# Reading a Helical Binder's Interface on a CBS Domain Protein

## Trp20 and its surroundings

Trp20 is the most distinctive residue of this site: a broad aromatic side chain on a helix of the target, a CBS domain-containing protein from Chloroflexota. Around it lie leucines, Met125 and Met155, a stretch running from His161 to Glu164, and a rim carrying His56, Arg74, Arg77 and Arg81. Proteins of this family often use their CBS domains to sense adenosine nucleotides.

Target sequence: MDRAQNLDTACFVPEGGTVWLSTMNVSDVMTKNPVTISPDATLREALETMGRVGCHHLPVISADKHLTGIITARDCRLALRLPDILREYWQDERLANHILVKAVMTPAPMIVEPDASADEAVRLMLVNYVSCLPVMRGETLVGIVTTSDLLLALMNLLRSHPPEDG

The binder is a 67-residue miniprotein with two helices joined by a loop. Helix 2 supplies most of the contacts. In the starting design, the binder's Gln42 and Ala45 pack against Trp20, its Leu52, Leu53, Leu55 and Leu56 meet the greasy middle, and its Phe63 reaches Arg77.

Starting binder sequence: DDDDDDDDRRRRREFERAYFEYARQYLRGKRNGGDGSMSEEQREAIRIALRLLELLLAELDDFISDL

The predicted pose of the binder on its target:
Amino acid sequence: MDRAQNLDTACFVPEGGTVWLSTMNVSDVMTKNPVTISPDATLREALETMGRVGCHHLPVISADKHLTGIITARDCRLALRLPDILREYWQDERLANHILVKAVMTPAPMIVEPDASADEAVRLMLVNYVSCLPVMRGETLVGIVTTSDLLLALMNLLRSHPPEDG
Amino acid sequence: DDDDDDDDRRRRREFERAYFEYARQYLRGKRNGGDGSMSEEQREAIRIALRLLELLLAELDDFISDL
Repeated sequence: MDRAQNLDTACFVPEGGTVWLSTMNVSDVMTKNPVTISPDATLREALETMGRVGCHHLPVISADKHLTGIITARDCRLALRLPDILREYWQDERLANHILVKAVMTPAPMIVEPDASADEAVRLMLVNYVSCLPVMRGETLVGIVTTSDLLLALMNLLRSHPPEDG
Repeated sequence: DDDDDDDDRRRRREFERAYFEYARQYLRGKRNGGDGSMSEEQREAIRIALRLLELLLAELDDFISDL
């Protein structure tokens, strides 16, 4: 069953954002100074870093400080899945030490600038089916913006404007 | 102490559950004939939040789909 069909609005693509999101910049909602990972790191290192930081996405930065990709916890898990369930534990642990981030990451990820509006970030995520956008000022990674960041921002806005007389 | 990571994971699941419940309450209010207390901006924000939640759940498929 397609999970998008559980919400009647799954096929809706907004032409614009709300006034609230259009008045917020990506820099207002992003995770600043995100933890990154090397393309030469192992999948185990990536998963351990995500767990320690509490994130599901890591920007991949090469030794010359170039953004080369983005890797997610789901990417790591899919790469470690094997056909034989009985052997999955042993092979996953061993493979995680040998598979490199660059072999699994999404290369050339879609990016945004910190001055972009938050509703532009939402549009890019929904149209392109991505849950994270690296935030770049020129060639410098200054943050990441995720669906969780935007959901938190929206929840805070809704809490500050509760439905009542007014 | 090392329980900060466990607290972050628990807090994230609680946030996702709270968001799901908040969206459900919004839909229930709409079915109850919704008064003028909810602005068009609030409705659009909820609609967008539900679509973002779908993307988040798809990214976390193993964590959520097993529930």

The structures and the outcomes below are all computed, judged from the modelled binding interface, and none has been measured. Each step alters the parent, meaning the best design so far.

## The Trp20 end and helix 1

Step 1 combines A18G, M38Q and E41K. Relative to the parent, the trio is predicted to make a poorer binder, so the parent stays. Ala18, on helix 1, had no lasting contact. Met38, in the loop, brushed the target's Pro163, and Glu41, at the start of helix 2, grazed Thr18, Val19 and Trp20. The altered binder has no reliable placement on the target, so the model cannot say which change matters. One possible factor is that Gln38 is more polar than methionine beside a proline.

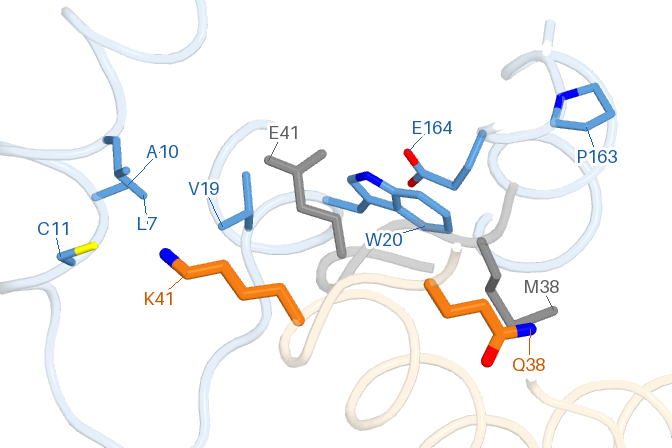
M38Q and E41K near the target's Val19, Trp20, Pro163 and Glu164, with the old side chains in gray, the new ones in orange and the target's residues in blue. The close-ups each come from a single predicted structure, whose polar contacts are dashed; some don't hold up in repeat predictions, and the text doesn't count them.

Step 2 combines A49I, E54A and F63I. The consequence is weakened binding, by prediction, and the parent is kept. All three residues sit on helix 2. Ala49 lightly touched the target's Leu151 and Leu154, Glu54 had no stable partner, and Phe63 packed on Arg77. Ile49 is bulkier than alanine, which may crowd a close approach, but the model finds no dependable pose and the three effects cannot be separated.

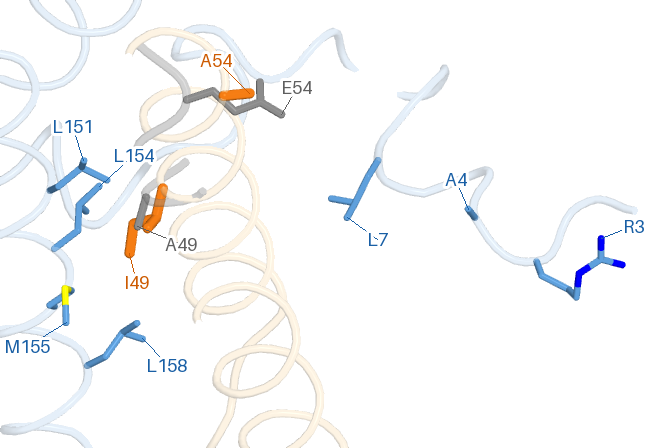
A49I and E54A, drawn with the target's Leu151, Leu154, Met155 and Leu158.

Step 3 combines Y22I, M38E and E54F. The takeaway is that predicted binding deteriorates, and the parent remains. Tyr22, on helix 1, packed on the target's Leu158, while Met38 touched Pro163 only lightly and Glu54 touched nothing consistently. Isoleucine gives up tyrosine's aromatic ring, and Glu38 puts a charge near a proline. Either could contribute, but with no trustworthy pose neither can be singled out.

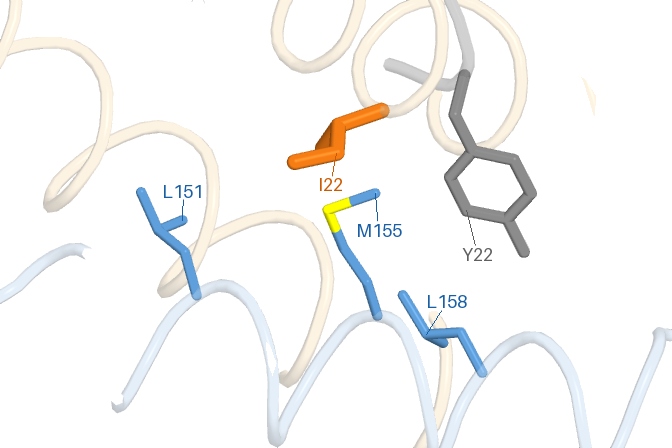
Y22I beside the target's Leu151, Met155 and Leu158.

Step 4 makes one change, F15Y, on helix 1. Relative to the parent, it is predicted to make a better binder, and Tyr15 is carried forward. Phe15 only grazed the target's Met155; after the binder shifts, Tyr15 lightly touches Ser148. The added hydroxyl probably suits a polar serine better than a bare ring does. The shift also brings the binder's Leu56 onto Thr147 and Phe63 onto Arg74, while Leu52 gives up Val122 and Leu55 loses its firm packing on Leu126 and Thr147. Since the change stands alone, the whole predicted gain belongs to it, though such a faint new contact explains only part of it.

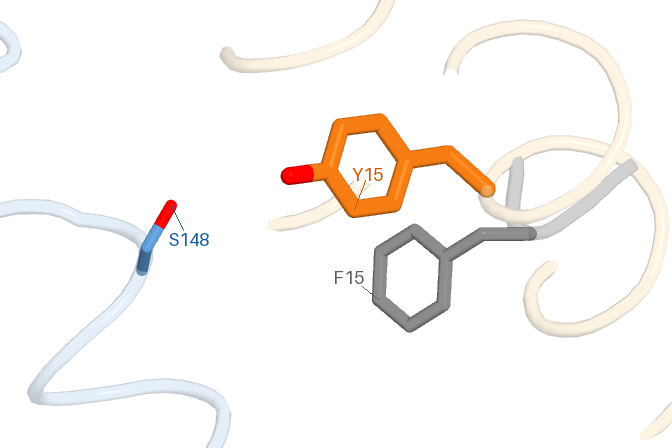
F15Y near the target's Ser148, with the old binder laid onto the new pose.

## The leucine face of helix 2

Step 5 combines E44I, L53G and L55M, all on helix 2. The consequence is a predicted weakening of binding, and the parent is unchanged. Glu44 skimmed the target's Gly17, Leu53 packed on Leu151, and Leu55 lightly met Met125, Val130 and Thr147. Glycine has no side chain to offer Leu151, a likely cost. The model gives no secure pose, so the other two changes may share the blame.

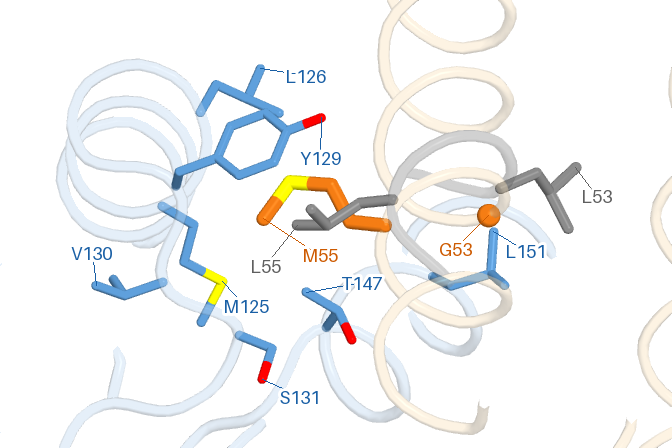
L53G and L55M, with the target's Met125, Leu126, Val130, Thr147 and Leu151.

Step 6 combines Q42N, E59P and F63M. The takeaway is that binding deteriorates by a large predicted margin, and the parent stands. Gln42 packed on Trp20 while its side chain hydrogen-bonded to the backbone of His161 and Pro162. Asparagine is shorter and may not reach as well. Pro59, in the middle of helix 2, could also disturb the helix, and Phe63 had been packing on Arg74 and Arg77. The binder no longer settles convincingly, leaving the three causes tangled.

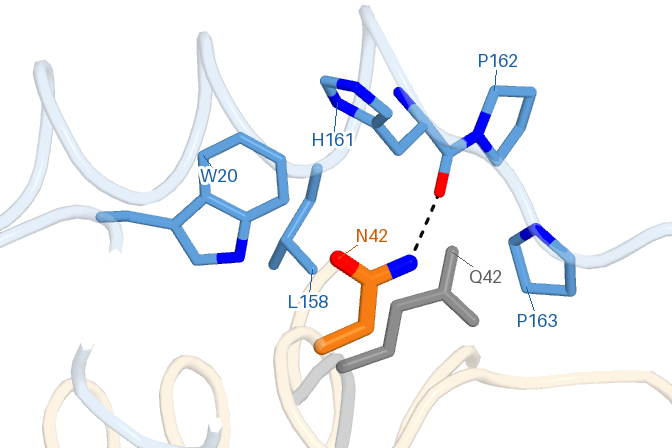
Q42N, with the target's Trp20, Leu158, His161, Pro162 and Pro163.

Step 7 combines R11L, L52R and L53P. Relative to the parent, these make a far poorer binder in the prediction, so none is kept. Arg11, on helix 1, brushed the target's His56. Leu52 packed on Leu126, Thr147, Leu150 and Leu151, and Leu53 also packed on Leu151. Arg52 would put a positive charge among leucines, a plausible penalty, but proline arrives next door in the same step and no firm pose remains to divide the blame.

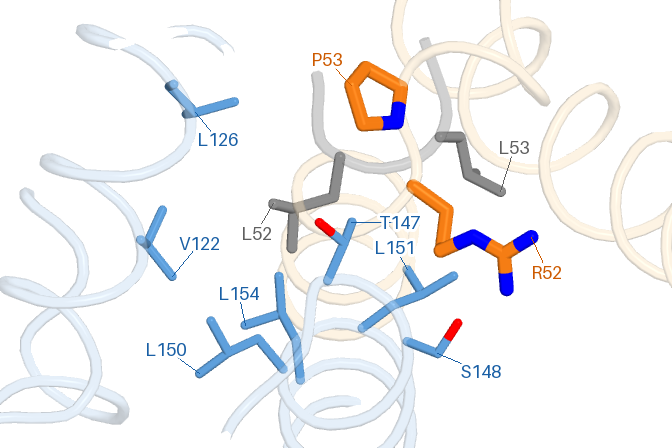
L52R and L53P, laid onto the earlier design's pose, among the target's Leu126, Thr147, Leu150 and Leu151.

Step 8 combines E44H, I48L and L52F. The consequence is strongly weakened binding, as modelled, and the parent holds its place. Glu44 barely met the target's Gly17, and Ile48 packed on Thr18 and Leu154. Leu52 had the same four partners as before. Phenylalanine is still greasy, so polarity cannot be the objection at position 52; its larger size may be. The pose is unreliable, and that remains a guess.

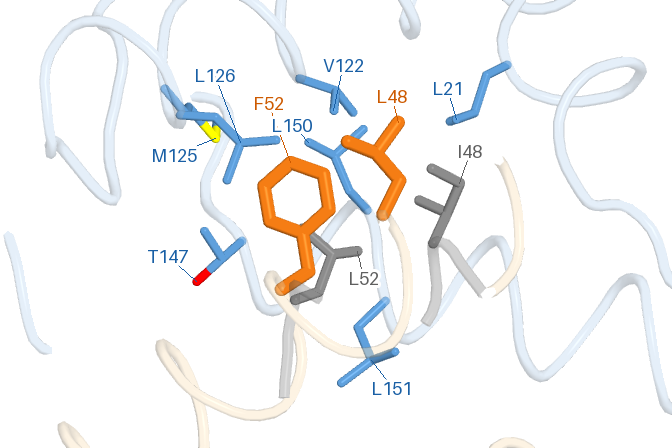
I48L and L52F, with the target's Val122, Leu126, Leu150 and Leu151.

Step 9 combines E44Q, L52V and F63R. The takeaway is that predicted binding deteriorates greatly, and the parent is retained. Valine is smaller than leucine and may fill the space around the target's Leu126 and Leu151 less fully. Phe63 packed on Arg74 and Arg77, so Arg63 sets like charges near one another. Either is a reasonable suspect, but no pose is clear enough to choose between them.

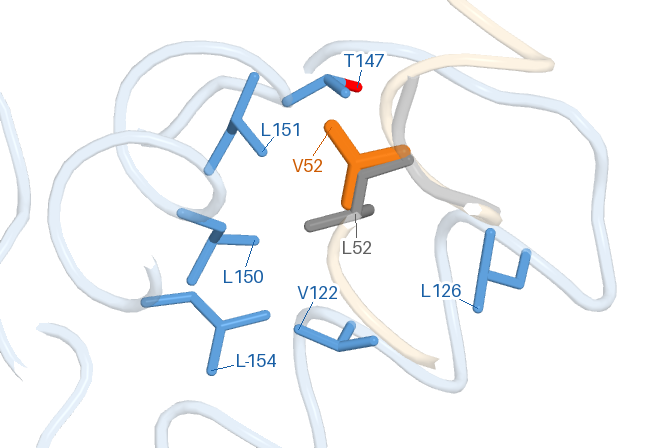
L52V, laid onto the earlier design's pose, with the target's Leu126, Thr147, Leu150 and Leu151.

Step 10 combines A45G, L52K and F63K. Relative to the parent, the trio is expected to be a much poorer binder, and it is set aside. Ala45 packed on Trp20 and Leu158, and glycine removes that small contact. Lys52 brings charge to a greasy patch, and Lys63 brings it towards two arginines. All three plausibly hurt, but their shares are unknown because the modelled placement is not dependable.

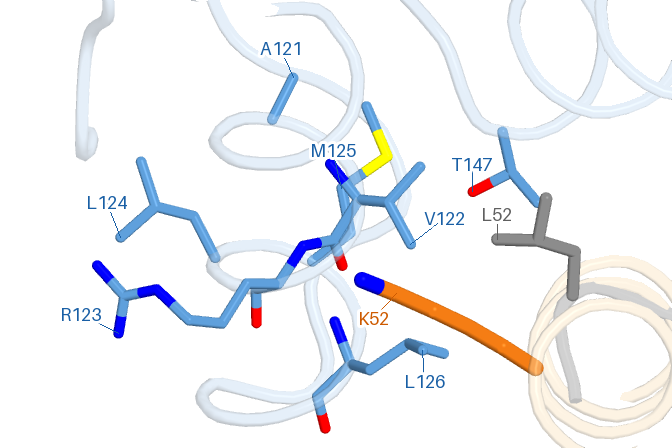
L52K, laid onto the earlier design's pose, near the target's Val122, Met125, Leu126 and Thr147.

Step 11 combines I46V, L56Q and D62R. The consequence is a large predicted weakening, and the parent continues. Ile46 packed on the target's Leu158 and Leu56 on Thr147, while Asp62 formed a salt bridge with Arg74. Arg62 reverses that charge, so attraction would probably become repulsion. The absence of a settled pose keeps the other two changes under suspicion.

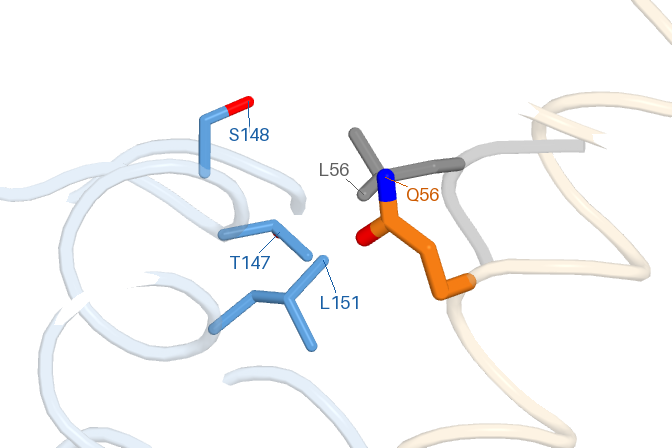
L56Q, laid onto the earlier design's pose, with the target's Thr147, Ser148 and Leu151.

Step 12 makes one change, A49K. The takeaway is that binding deteriorates sharply in the prediction, and Ala49 stays. Here the effect is isolated. Ala49 packed on the target's Leu154, and lysine places a long, charged side chain in greasy surroundings, a likely reason that no stable pose is found.

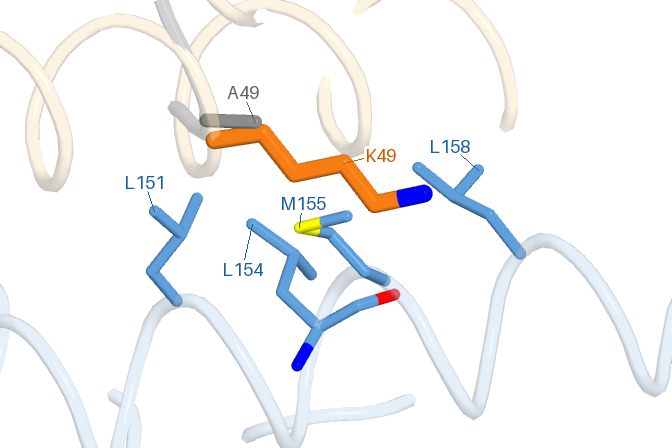
A49K, laid onto the earlier design's pose, with the target's Leu151, Leu154, Met155 and Leu158.

## The proline edge and the charged rim

Step 13 combines M38L, Q42H and F63I. Relative to the parent, they are predicted to make a better binder, and all three are carried forward. Leu38 now packs on the target's Pro163. His42 keeps Trp20, adds Leu158 and Pro163, and still hydrogen-bonds to the backbone of His161, though no longer to that of Pro162. Ile63 trades Arg74 and Arg77 for His56 and Ala73. The binder's Asp8 also gains a hydrogen bond to His56. Greasier contact with Pro163 may help, but the gain belongs to the group.

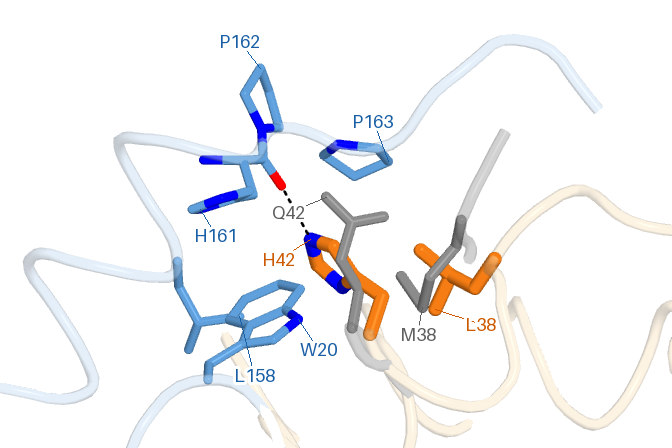
M38L and Q42H, with the target's Trp20, Leu158, His161 and Pro163.

Step 14 combines D4N, R47E and E59R. The consequence is severely weakened binding, as predicted, and the parent remains. Asp4, on helix 1, brushed the target's Gly51; Arg47 packed on Phe12; Glu59 hydrogen-bonded to His57. Arg59 swaps a negative charge for a positive one close to Arg74, which probably is unfavorable. Without a credible pose, the other two changes cannot be cleared.

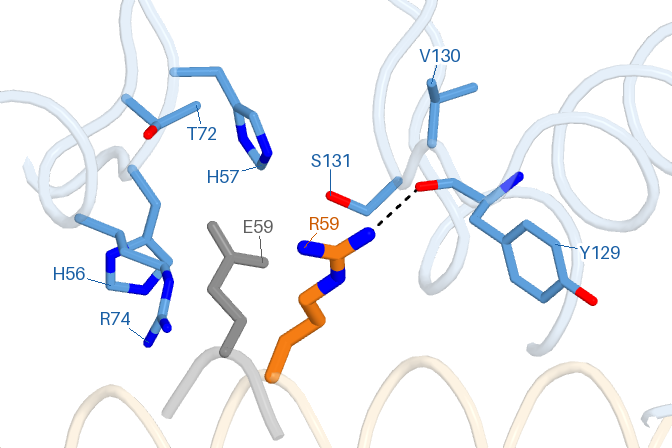
E59R, with the target's His56, His57, Thr72, Arg74 and Ser131.

Step 15 combines R43M, R51A and D66P. The takeaway is that predicted binding improves, and all three join the parent. Met43 touches nothing steadily, as Arg43 did before it. Ala51 keeps the target's Leu126 but drops Phe12, and Pro66 loses Asp66's salt bridge with Arg81. The binder shifts: its Arg9 packs on Gly51, its Arg12 hydrogen-bonds to Gly51's backbone, and its Glu16 hydrogen-bonds to His56. Hydrogen bonds from Asp8 and Arg11 to His56 disappear, as does Tyr15's packing on Leu151. The new helix 1 contacts may outweigh these losses, but no single change earns the credit.

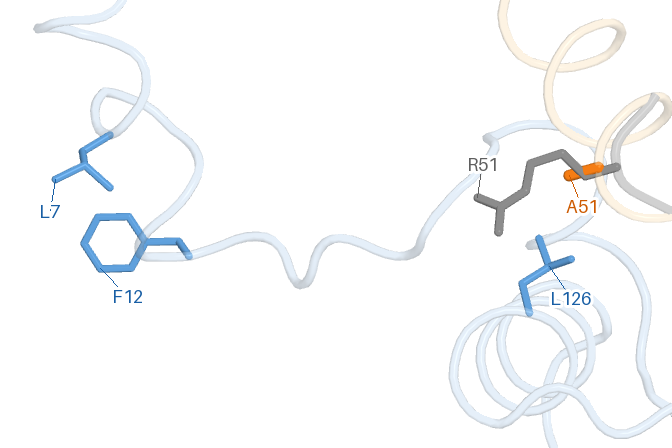
R51A, with the target's Leu7, Phe12 and Leu126.

Step 16 combines Y19R, E41M and A58L. Relative to the parent, they make a poorer binder in the prediction, and none is kept. Tyr19 packed on the target's Leu152, whereas Arg19 has no lasting partner, perhaps because its charge suits a leucine poorly. Met41 still packs on Trp20, and Leu58's backbone gains a hydrogen bond to Arg74. As the pose shifts, Phe20 loses Leu152, Ala23 loses Met155, and Glu59 loses its bond to His57. Asp2 gains a salt bridge with Arg44 but also sits near Glu93, a like charge.

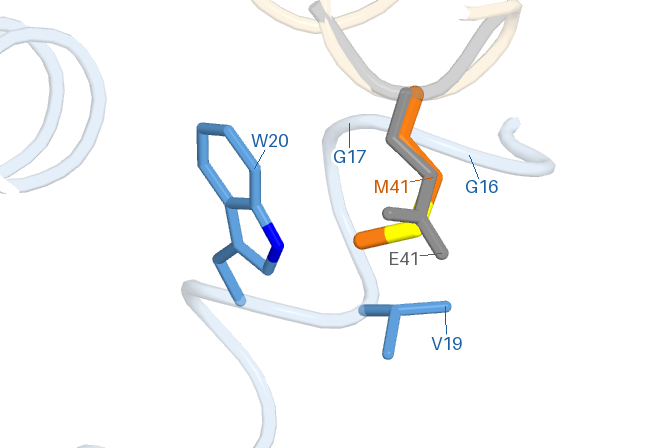
E41M, with the target's Gly17, Val19 and Trp20.

## From Trp20 to the connecting loop

Step 17 makes one change, A45I. The consequence is greatly weakened binding, by prediction, and Ala45 stays. Ile45 keeps Trp20 and Leu158 and even adds Leu154. However, His42 loses Pro163 and Leu52 loses Val122. The extra bulk probably pushes neighboring contacts apart, so more contact at one position need not mean a better interface.

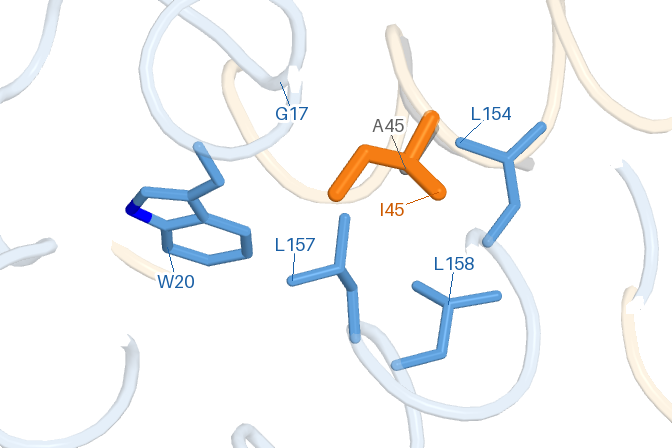
A45I, with the target's Trp20, Leu154 and Leu158.

Step 18 combines E44M, L55F and S65P. The takeaway is that predicted binding deteriorates, and the parent is kept. Met44 packs on the target's Thr18. Phe55 gains Val130 and Ser131 but gives up Leu126. Pro65 lacks the backbone hydrogen bond that Ser65 made to Arg77, and Ile63's backbone loses its own bond to Arg77. Glu59 also leaves Arg74, and Phe20 leaves Leu152. Weaker anchoring at the arginine rim is a likely contributor, though the changes are not separated.

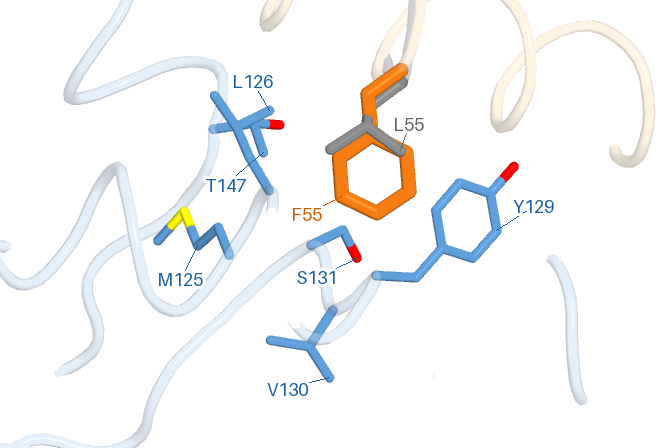
L55F, with the target's Leu126, Tyr129, Val130, Ser131 and Thr147.

Step 19 makes one change, S37P, in the loop. Relative to the parent, it is predicted to make a poorer binder, and Ser37 stays. Ser37 lightly touched the target's Pro163 and Glu164; Pro37 has no lasting contact, and Phe20 loses Leu152 at a distance. Those small losses explain the result only in part.

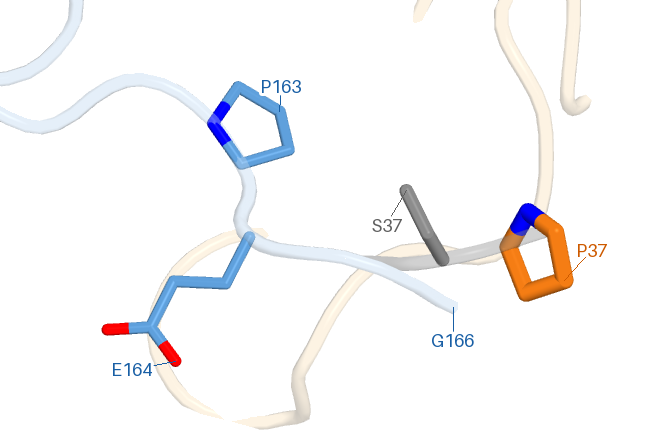
S37P, with the target's Pro163, Glu164 and Gly166.

The best design is therefore the parent from step 15, carrying F15Y, M38L, Q42H, R43M, R51A, F63I and D66P. It is predicted to be far better than the starting design.

Final binder sequence: DDDDDDDDRRRRREYERAYFEYARQYLRGKRNGGDGSLSEEHMEAIRIALALLELLLAELDDIISPL

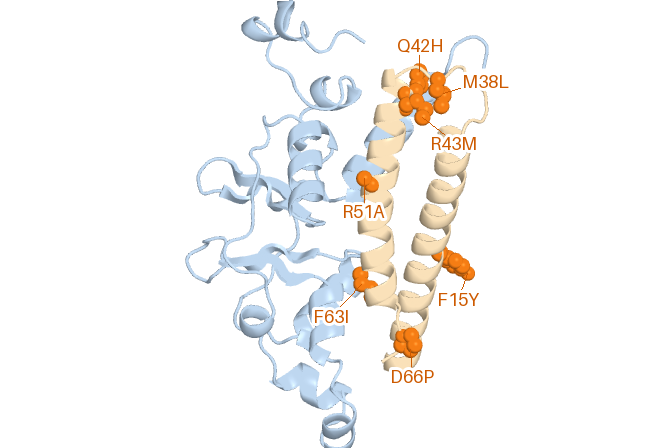
The whole final complex, with the target in pale blue, the binder in pale orange, and the side chains that differ from the start as orange spheres.

## What this target wants from a binder

The predictions favor a helix 2 that is greasy in the middle and close-fitting near Trp20. At positions 45 and 49, alanine is favored: A45I and A49K each fail alone, one adding bulk and the other charge. At position 52, leucine packs among Val122, Leu126, Leu150 and Leu151. Arginine, lysine, phenylalanine and valine all appear there in losing groups, which supports leucine without proving it. Leu53, Leu55 and Leu56 look worth keeping on similar, shared evidence.

Near Pro163, Leu38 and His42 belong to a winning group, while more polar or charged choices at 38 and a shorter one at 42 appear in losing groups. At the rim, acidic Glu59 and Asp62 suit Arg74, and Ile63 suits His56 and Ala73, although isoleucine at 63 also appears in a losing group. On helix 1, Tyr15 is favored on its own evidence, and aromatic Tyr19 fits Leu152.

What to avoid, by these predictions, is charge against the leucines, extra bulk beside Trp20, positive charge facing the arginines, and proline at position 37. Proline at 53, 59 or 65 is also suspect, though never tested alone, while Pro66 sits in a winning group.